# Designing a minibinder against a Rhodanobacteraceae resolvase HTH domain-containing protein

Target sequence: MPVDGWERYKDLDHETQRQVKGIVKGRIRGGDFPSISETVGLSAHHVSHYIHILRIPTTNAFRMRRLAKLYCQGLSAPEVAQRMGLTVRAVNVLRGHLRLPPFPRQKHRMKLSVPGHPGLTVRQVAEKLGVSRQTVYNRIPAAQRSIETTP

Starting binder: MKKREIRPGDIELLELIFDFLVEELKAEFMPKANPEQKEEMKRIYREQKEEYRKEMERQAKKGGLSYGEAVDLILIFFARVYVLFSSVLKRR

In silico complex, binder last:
Amino acid sequence: MPVDGWERYKDLDHETQRQVKGIVKGRIRGGDFPSISETVGLSAHHVSHYIHILRIPTTNAFRMRRLAKLYCQGLSAPEVAQRMGLTVRAVNVLRGHLRLPPFPRQKHRMKLSVPGHPGLTVRQVAEKLGVSRQTVYNRIPAAQRSIETTP
Amino acid sequence: MKKREIRPGDIELLELIFDFLVEELKAEFMPKANPEQKEEMKRIYREQKEEYRKEMERQAKKGGLSYGEAVDLILIFFARVYVLFSSVLKRR
């Protein structure tokens, strides 16, 4: 195969270079071997061989790109874990590996019962009454501010 | 458990991979950027690529850079570029 005995990418013939670029792009975009095979015009076996011989990284670049994207969206570690199908521990290991600062804390909506407005959030009540959320919040007894759940 | 030694061609291929990772970022970020922001993103990319090359050389000289460590550096520097591009757009 053209990649056997390679020493430098630049010394591969131009068609092989094009095929390798297509494989790299497919791996970065999360493509499987059959989809990459179709794109570059190689059998799935040849694609697998090229990846092995050239040591093209498997899924790590794809996962790290998605992690960086979700990090930049301001999501908490639990939210990132849910979206990536990983544990929170795994997400924080990946974050540390990338040397990124800690994820922000998850913002929890306080499940509050506003007197006279059952089933509405503080925000919804503020919109309904035309007042600030702080004004609505101040009307809730302190004992209720931490425990009321919405059915 | 044996660390893979880095081959002469591995550095070249990992740099190609870095460039394609950043190419994907440019496609995502540049359409949203004004001319000043685009120039800042180009500066960031040039500076981070230079820092990546220096760090690769430094680690290789200190006792041999493993293949896994080289991949890690690519991903670390990619994540830095991603965060910096995102922060440029937030500043206007």

The structures and binding effects described here, however plausible, are computed predictions, not measurements.

## Design 1

The binder bearing glutamine in place of Glu12, lysine in place of both Leu13 and Leu21, and valine in place of Phe78 is predicted to greatly underperform the incumbent, the starting binder. No reliable bound arrangement emerges. Leu13 originally rests against target Trp6, Tyr9 and Leu54, and Leu21 against target Ile28, so burying charge there may be costly.

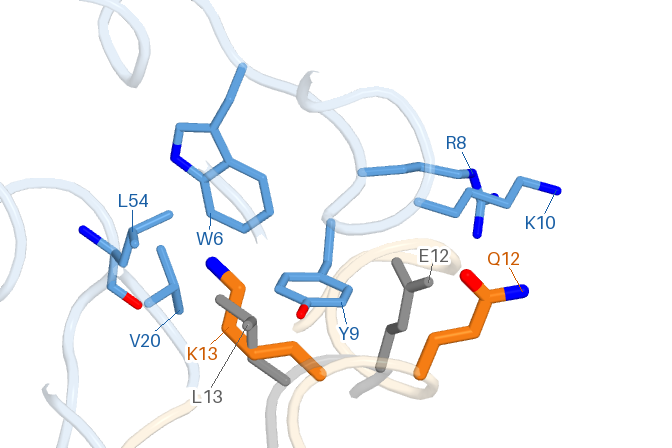
Lys13 and Gln12 (orange) overlaid on the earlier pose and side chains (gray), near target Trp6, Tyr9 and Leu54 (blue). These views use one predicted model apiece and draw its polar contacts as dashes; the text counts only contacts that most of the models share.

## Design 2

Put simply, aspartate in place of both Glu5 and Glu12, tyrosine in place of Ile17 and glutamate in place of Ile76 make the modelled binder stick less tightly. Glu76 gains a salt bridge to target Arg99, but this apparently cannot offset losses that include the hydrogen bonds from Glu12 to the target backbone at Tyr9 and Lys10.

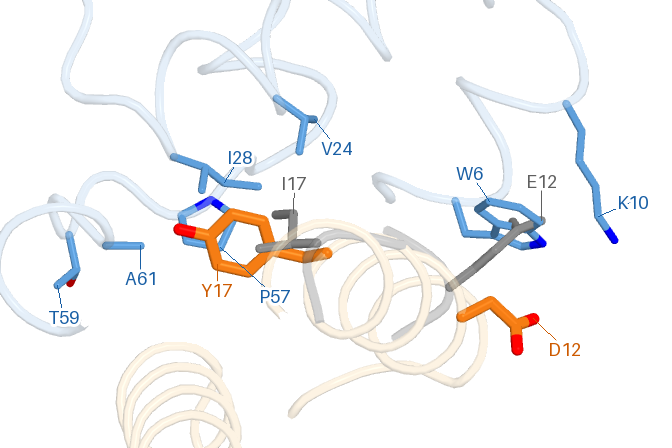
Tyr17 and Asp12 with target Trp6, Lys10, Val24 and Pro57.

## Design 3

With lysine in place of Leu21, phenylalanine in place of Tyr67, leucine in place of Asp72 and isoleucine in place of Leu75, predicted association deteriorates sharply. The binder shifts, and hydrogen bonds to target Arg55 and His97 disappear. Lys21 still reaches target Ile28 but sits near target Arg65, where repulsion is plausible.

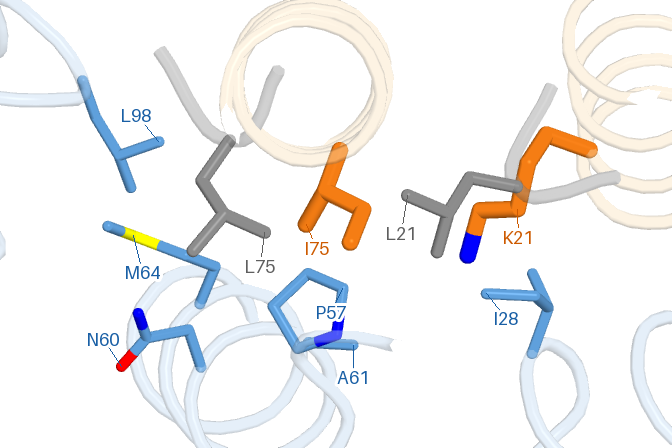
Ile75 and Lys21 with target Ile28, Ala61 and Met64.

## Design 4

Alanine in place of Leu13 with phenylalanine in place of Tyr67 is expected to impair binding severely. Ala13 keeps target Trp6 but no longer reaches target Tyr9 or Leu54, perhaps leaving that hydrophobic patch underfilled. Phe67 stays against target Arg55 without the hydrogen bond to its backbone. The two effects cannot be separated.

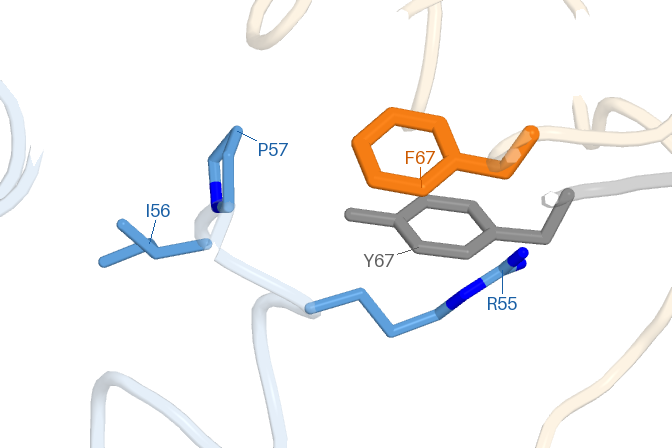
Phe67 with target Arg55, Ile56 and Pro57.

## Design 5

The variant with tyrosine in place of both Arg4 and Lys90, aspartate in place of Leu16 and methionine in place of Leu75 is dropped: predicted binding is far worse. Position 16 trades packing against target Tyr9 for a salt bridge to target Lys21, possibly a poor exchange. The binder also shifts, and position 90 loses its hydrogen bond to target Cys72.

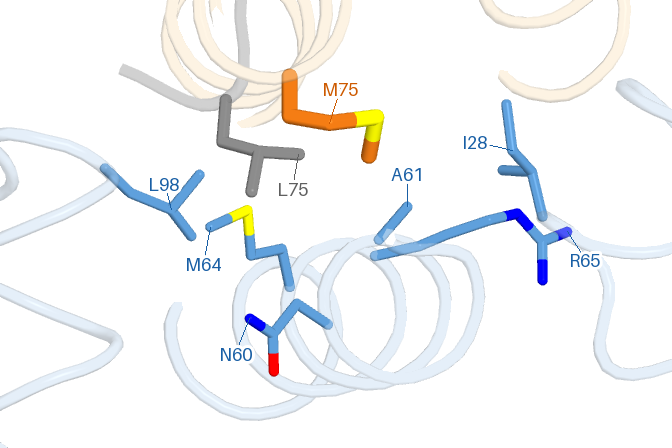
Met75 with target Ala61, Met64 and Arg65.

## Design 6

The binder bearing aspartate in place of Arg7 and leucine in place of Ser86 falls far behind the incumbent in predicted binding. Leu86 preserves contact with target Cys72. Asp7 keeps target Trp6 but loses target Arg55 and the hydrogen bond to the backbone of target Ile53. Arginine's reach may matter more than its charge repulsion.

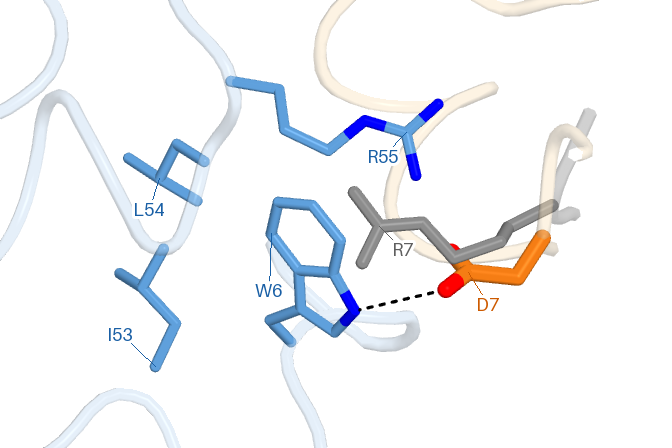
Asp7 with target Trp6, Ile53 and Arg55.

## Design 7

Proline in place of Glu5, phenylalanine in place of Leu21, leucine in place of Met30 and arginine in place of Phe78 make the modelled binder stick much less tightly. Its placement is too uncertain to assign contacts. Phe78 lies against target Arg65 in the incumbent, so arginine there could be repelled.

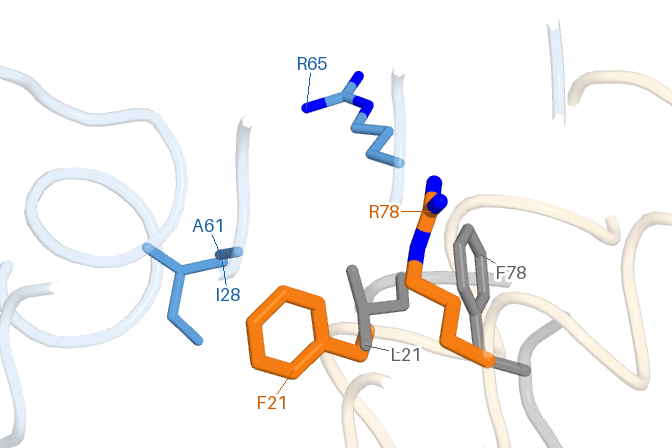
Phe21 and Arg78 with target Ile28, Ala61 and Arg65.

## Design 8

With glutamine in place of Arg4, histidine in place of Asp72 and leucine in place of both Phe78 and Tyr82, computed association weakens greatly. Most partners remain, but position 82 loses target Lys69, and binder Val83 and Ser86 leave target Cys72. Aromatic rings may cover this target helix better than leucines do.

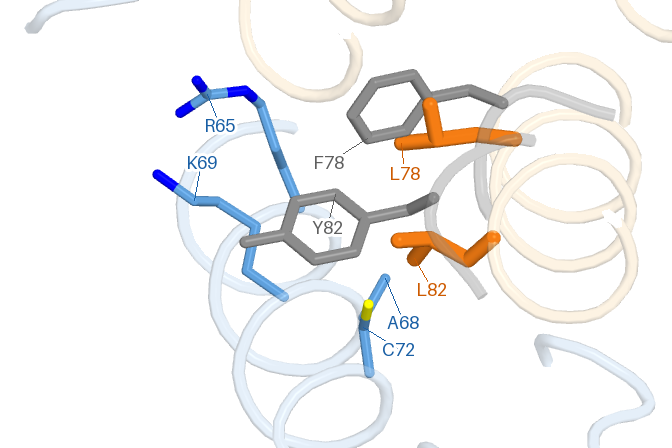
Leu82 and Leu78 with target Arg65, Ala68, Lys69 and Cys72.

## Design 9

Isoleucine in place of Phe20 with leucine in place of Tyr67 is predicted to improve binding. Ile20, on the first helix, retains target Lys21, Val24 and Lys25 and adds target Ile28, suggesting that a branched aliphatic side chain fits this surface. Leu67 stays against target Arg55, so tyrosine's hydrogen bond appears dispensable. Neither mutation is tested alone, and both pass into the new incumbent.

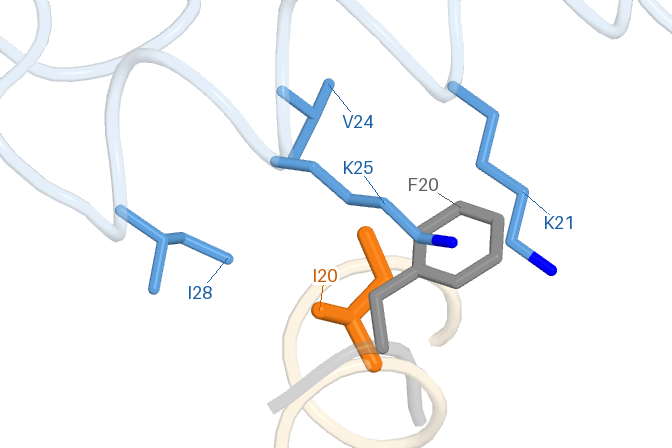
Ile20 with target Lys21, Val24, Lys25 and Ile28.

## Design 10

The variant with tyrosine in place of Ile17 and isoleucine in place of Leu67 brings no clear predicted gain or loss. Tyr17 exchanges target Phe62 for target Val24, Ile28 and a hydrogen bond to the Thr59 backbone, while Ile67 keeps target Arg55. Lost contacts with target Asp4 may cancel the gains. The incumbent stays.

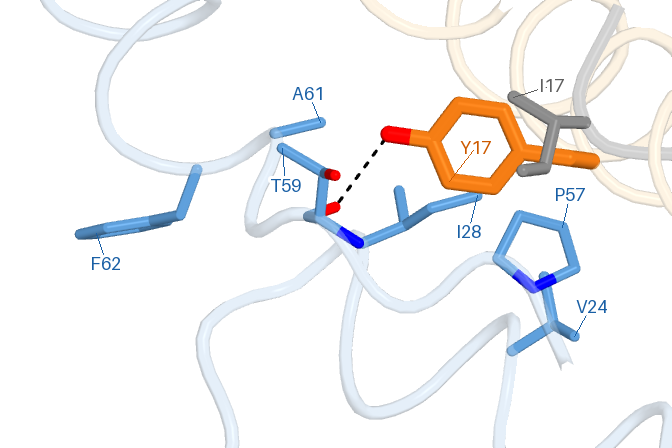
Tyr17 with target Val24, Ile28, Pro57 and Thr59.

## Design 11

The binder bearing leucine in place of Gly9, tyrosine in place of Asp10, glutamate in place of Phe78 and glutamine in place of Tyr82 is predicted to underperform the incumbent. Leu9 reaches target Trp6, Tyr9 and Leu54, and Glu78 pairs with target Arg65. However, position 10 loses its salt bridge to target Arg55, and Gln82 only grazes the target, which may cost more.

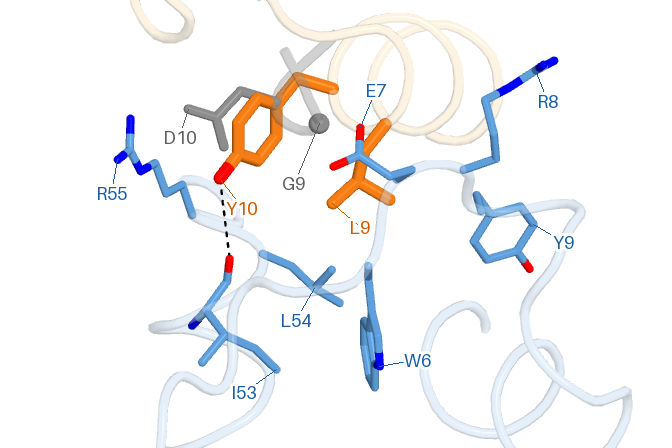
Leu9 and Tyr10 with target Trp6, Tyr9, Leu54 and Arg55.

## Design 12

Put simply, serine in place of Leu75 and aspartate in place of Tyr82 loosen the predicted grip. Ser75 gains hydrogen bonds but leaves target Phe62 and Met64. Asp82 forms salt bridges with target Arg65 and Lys69 but leaves target Cys72. Polar bonds seem a poor substitute for this nonpolar packing.

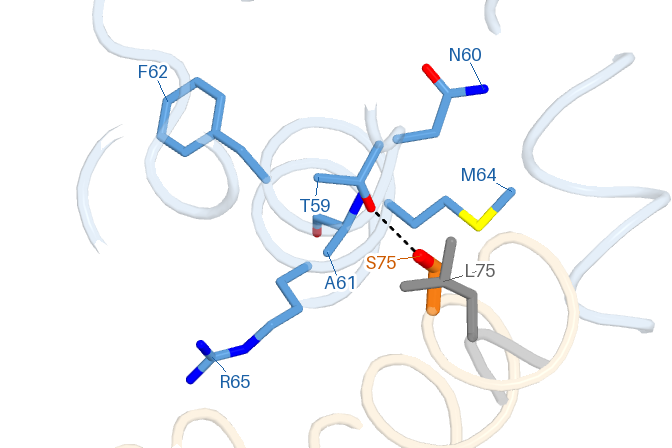
Ser75 with target Thr59, Ala61, Phe62 and Met64.

## Design 13

With isoleucine in place of Leu16 and asparagine in place of Ala79, modelled association deteriorates steeply. Position 16 swaps target Lys21 for target Tyr9. Where Ala79 touches only target Leu98, Asn79 also meets target Met64 and Ala68, and its polar amide may be poorly satisfied among these hydrophobic neighbours.

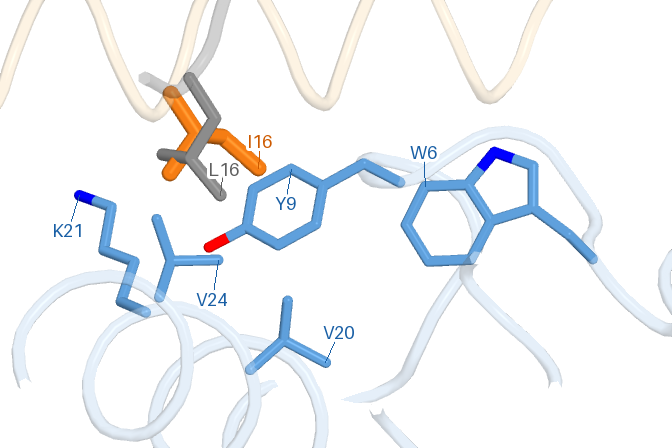
Ile16 with target Tyr9, Lys21 and Val24.

## Design 14

Methionine in place of Arg4 with aspartate in place of Glu24 is expected to impair binding greatly. Met4 largely withdraws from target Arg55. Position 24 still forms salt bridges, now with target Arg29 and Arg65 instead of Arg65 and Lys69, but it and binder Phe78 stop packing against target Arg65. These changes do not clearly explain so large a loss.

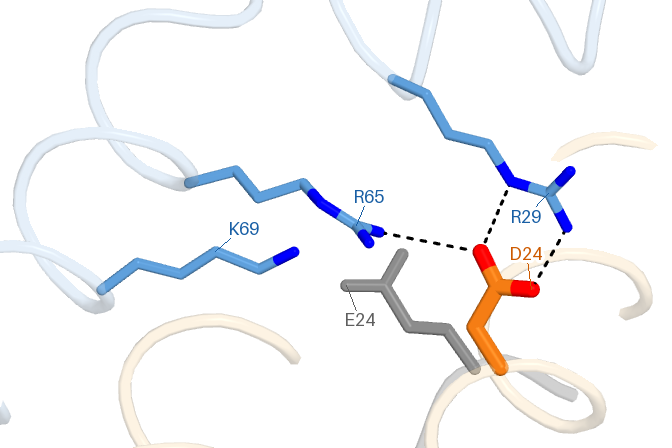
Asp24 with target Arg29, Arg65 and Lys69.

## Design 15

The variant with arginine in place of both Pro8 and Ile20, aspartate in place of Gly9 and alanine in place of Arg91 is dropped: computed binding is far worse. No dependable complex is obtained. Arg20 would bring positive charge beside target Lys21 and Lys25, a plausible liability.

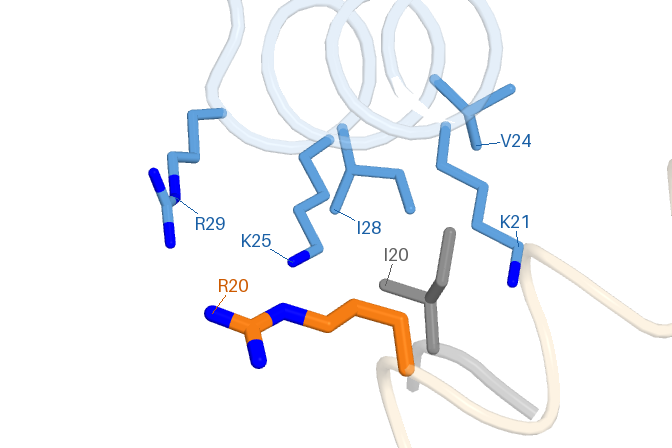
Arg20 with target Lys21, Val24, Lys25 and Ile28.

## Design 16

The binder bearing histidine in place of Arg4, tyrosine in place of Arg80, leucine in place of Tyr82 and isoleucine in place of Ser86 is predicted to trail the incumbent badly. Like-charge pairings with target Arg55 and Arg99 vanish, but His4 and Tyr80 scarcely reach those residues. Leu82 loses target Lys69 and Ile86 loses target Cys72, so thinner packing may outweigh any electrostatic relief.

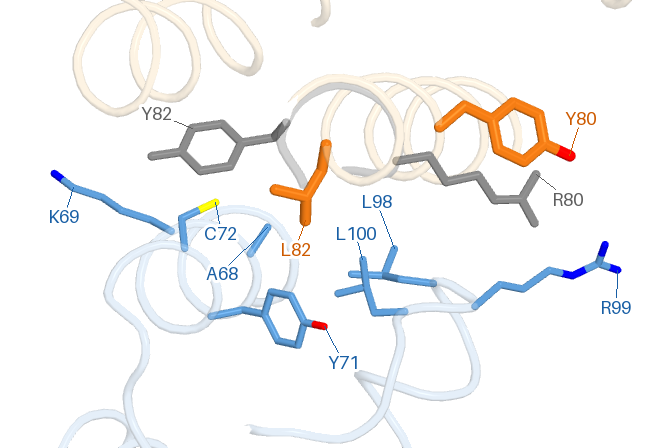
Leu82 and Tyr80 with target Lys69, Cys72 and Arg99.

## Design 17

Methionine in place of Leu75, lysine in place of Ile76, tyrosine in place of Phe78 and arginine in place of Lys90 make the modelled binder stick more tightly. Met75 keeps target Phe62 and Met64 and adds target Arg65. Lys76 extends from target Leu98 to target Met64 and His97. Tyr78 retains target Arg65, while Arg90 gives up the hydrogen bond to target Cys72. Longer, flexible side chains may follow this surface better, though no mutation is isolated. All four join the incumbent.

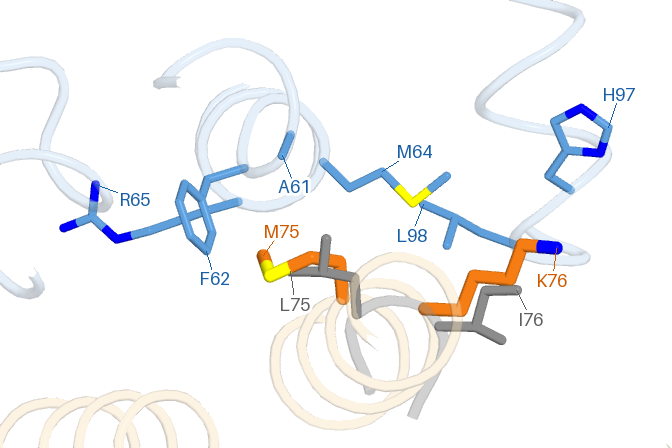
Met75 and Lys76 with target Phe62, Met64, Arg65, His97 and Leu98.

## Design 18

With proline in place of Glu5, lysine in place of Gly64 and glutamine in place of both Gly68 and Arg92, predicted association seems to hold. Position 5 loses its backbone hydrogen bond to target Arg55, apparently at little cost. The other positions make no lasting target contact before or after. The incumbent stays.

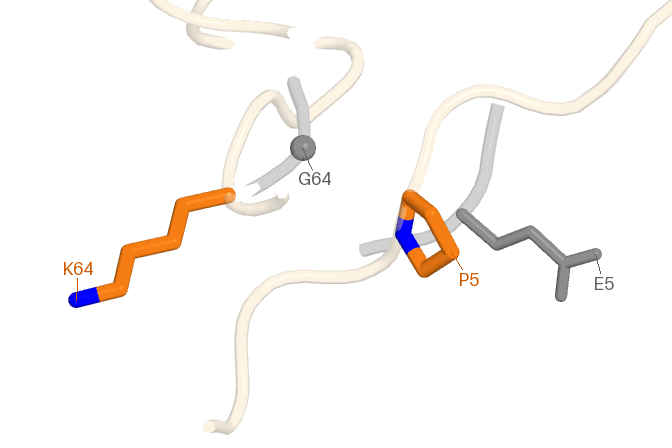
Pro5 and Lys64, with no target residue near enough to draw.

## The resulting binder

Design 17 is the best overall, with far better predicted binding than the start. It carries Ile20, Leu67, Met75, Lys76, Tyr78 and Arg90.

Final sequence: MKKREIRPGDIELLELIFDILVEELKAEFMPKANPEQKEEMKRIYREQKEEYRKEMERQAKKGGLSLGEAVDLIMKFYARVYVLFSSVLRRR

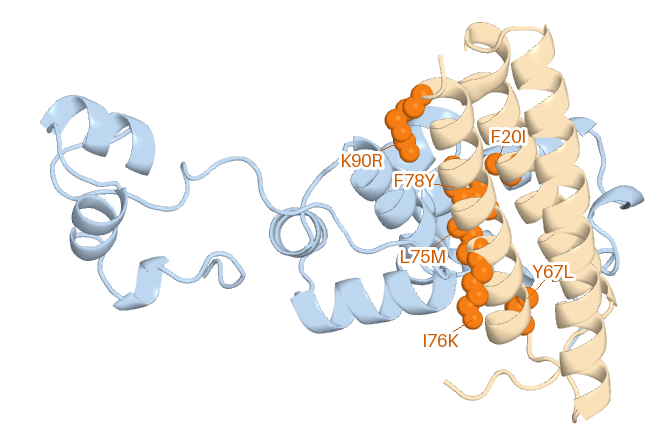
The final complex, with the target pale blue, the binder pale orange and mutated side chains as orange spheres.

## What the predictions favor

On the binder's first helix, the predictions favor aliphatic side chains at 13, 16, 17, 20 and 21, covering target Val24, Ile28, Ile56, Pro57 and Phe62. Acidic residues flank them: binder Asp10 pairs with target Arg55, and binder Glu24 with target Arg29 and Arg65. Binder Arg7 and Leu67 also lie against target Arg55.

On the third helix, they favor long, flexible side chains at 75 and 76 around target Met64, alanine at 79 against target Leu98, and aromatics at 78 and 82 along target Arg65 to Cys72.

Because mutations come in groups, the cautions are inferences. Avoid positive charge at binder positions 13, 20 and 21, shortening Arg7, and removing the ring at 82. Although this target face is basic, every design that replaces a hydrophobic or aromatic contact residue with an acid is predicted to bind worse, despite gaining a salt bridge.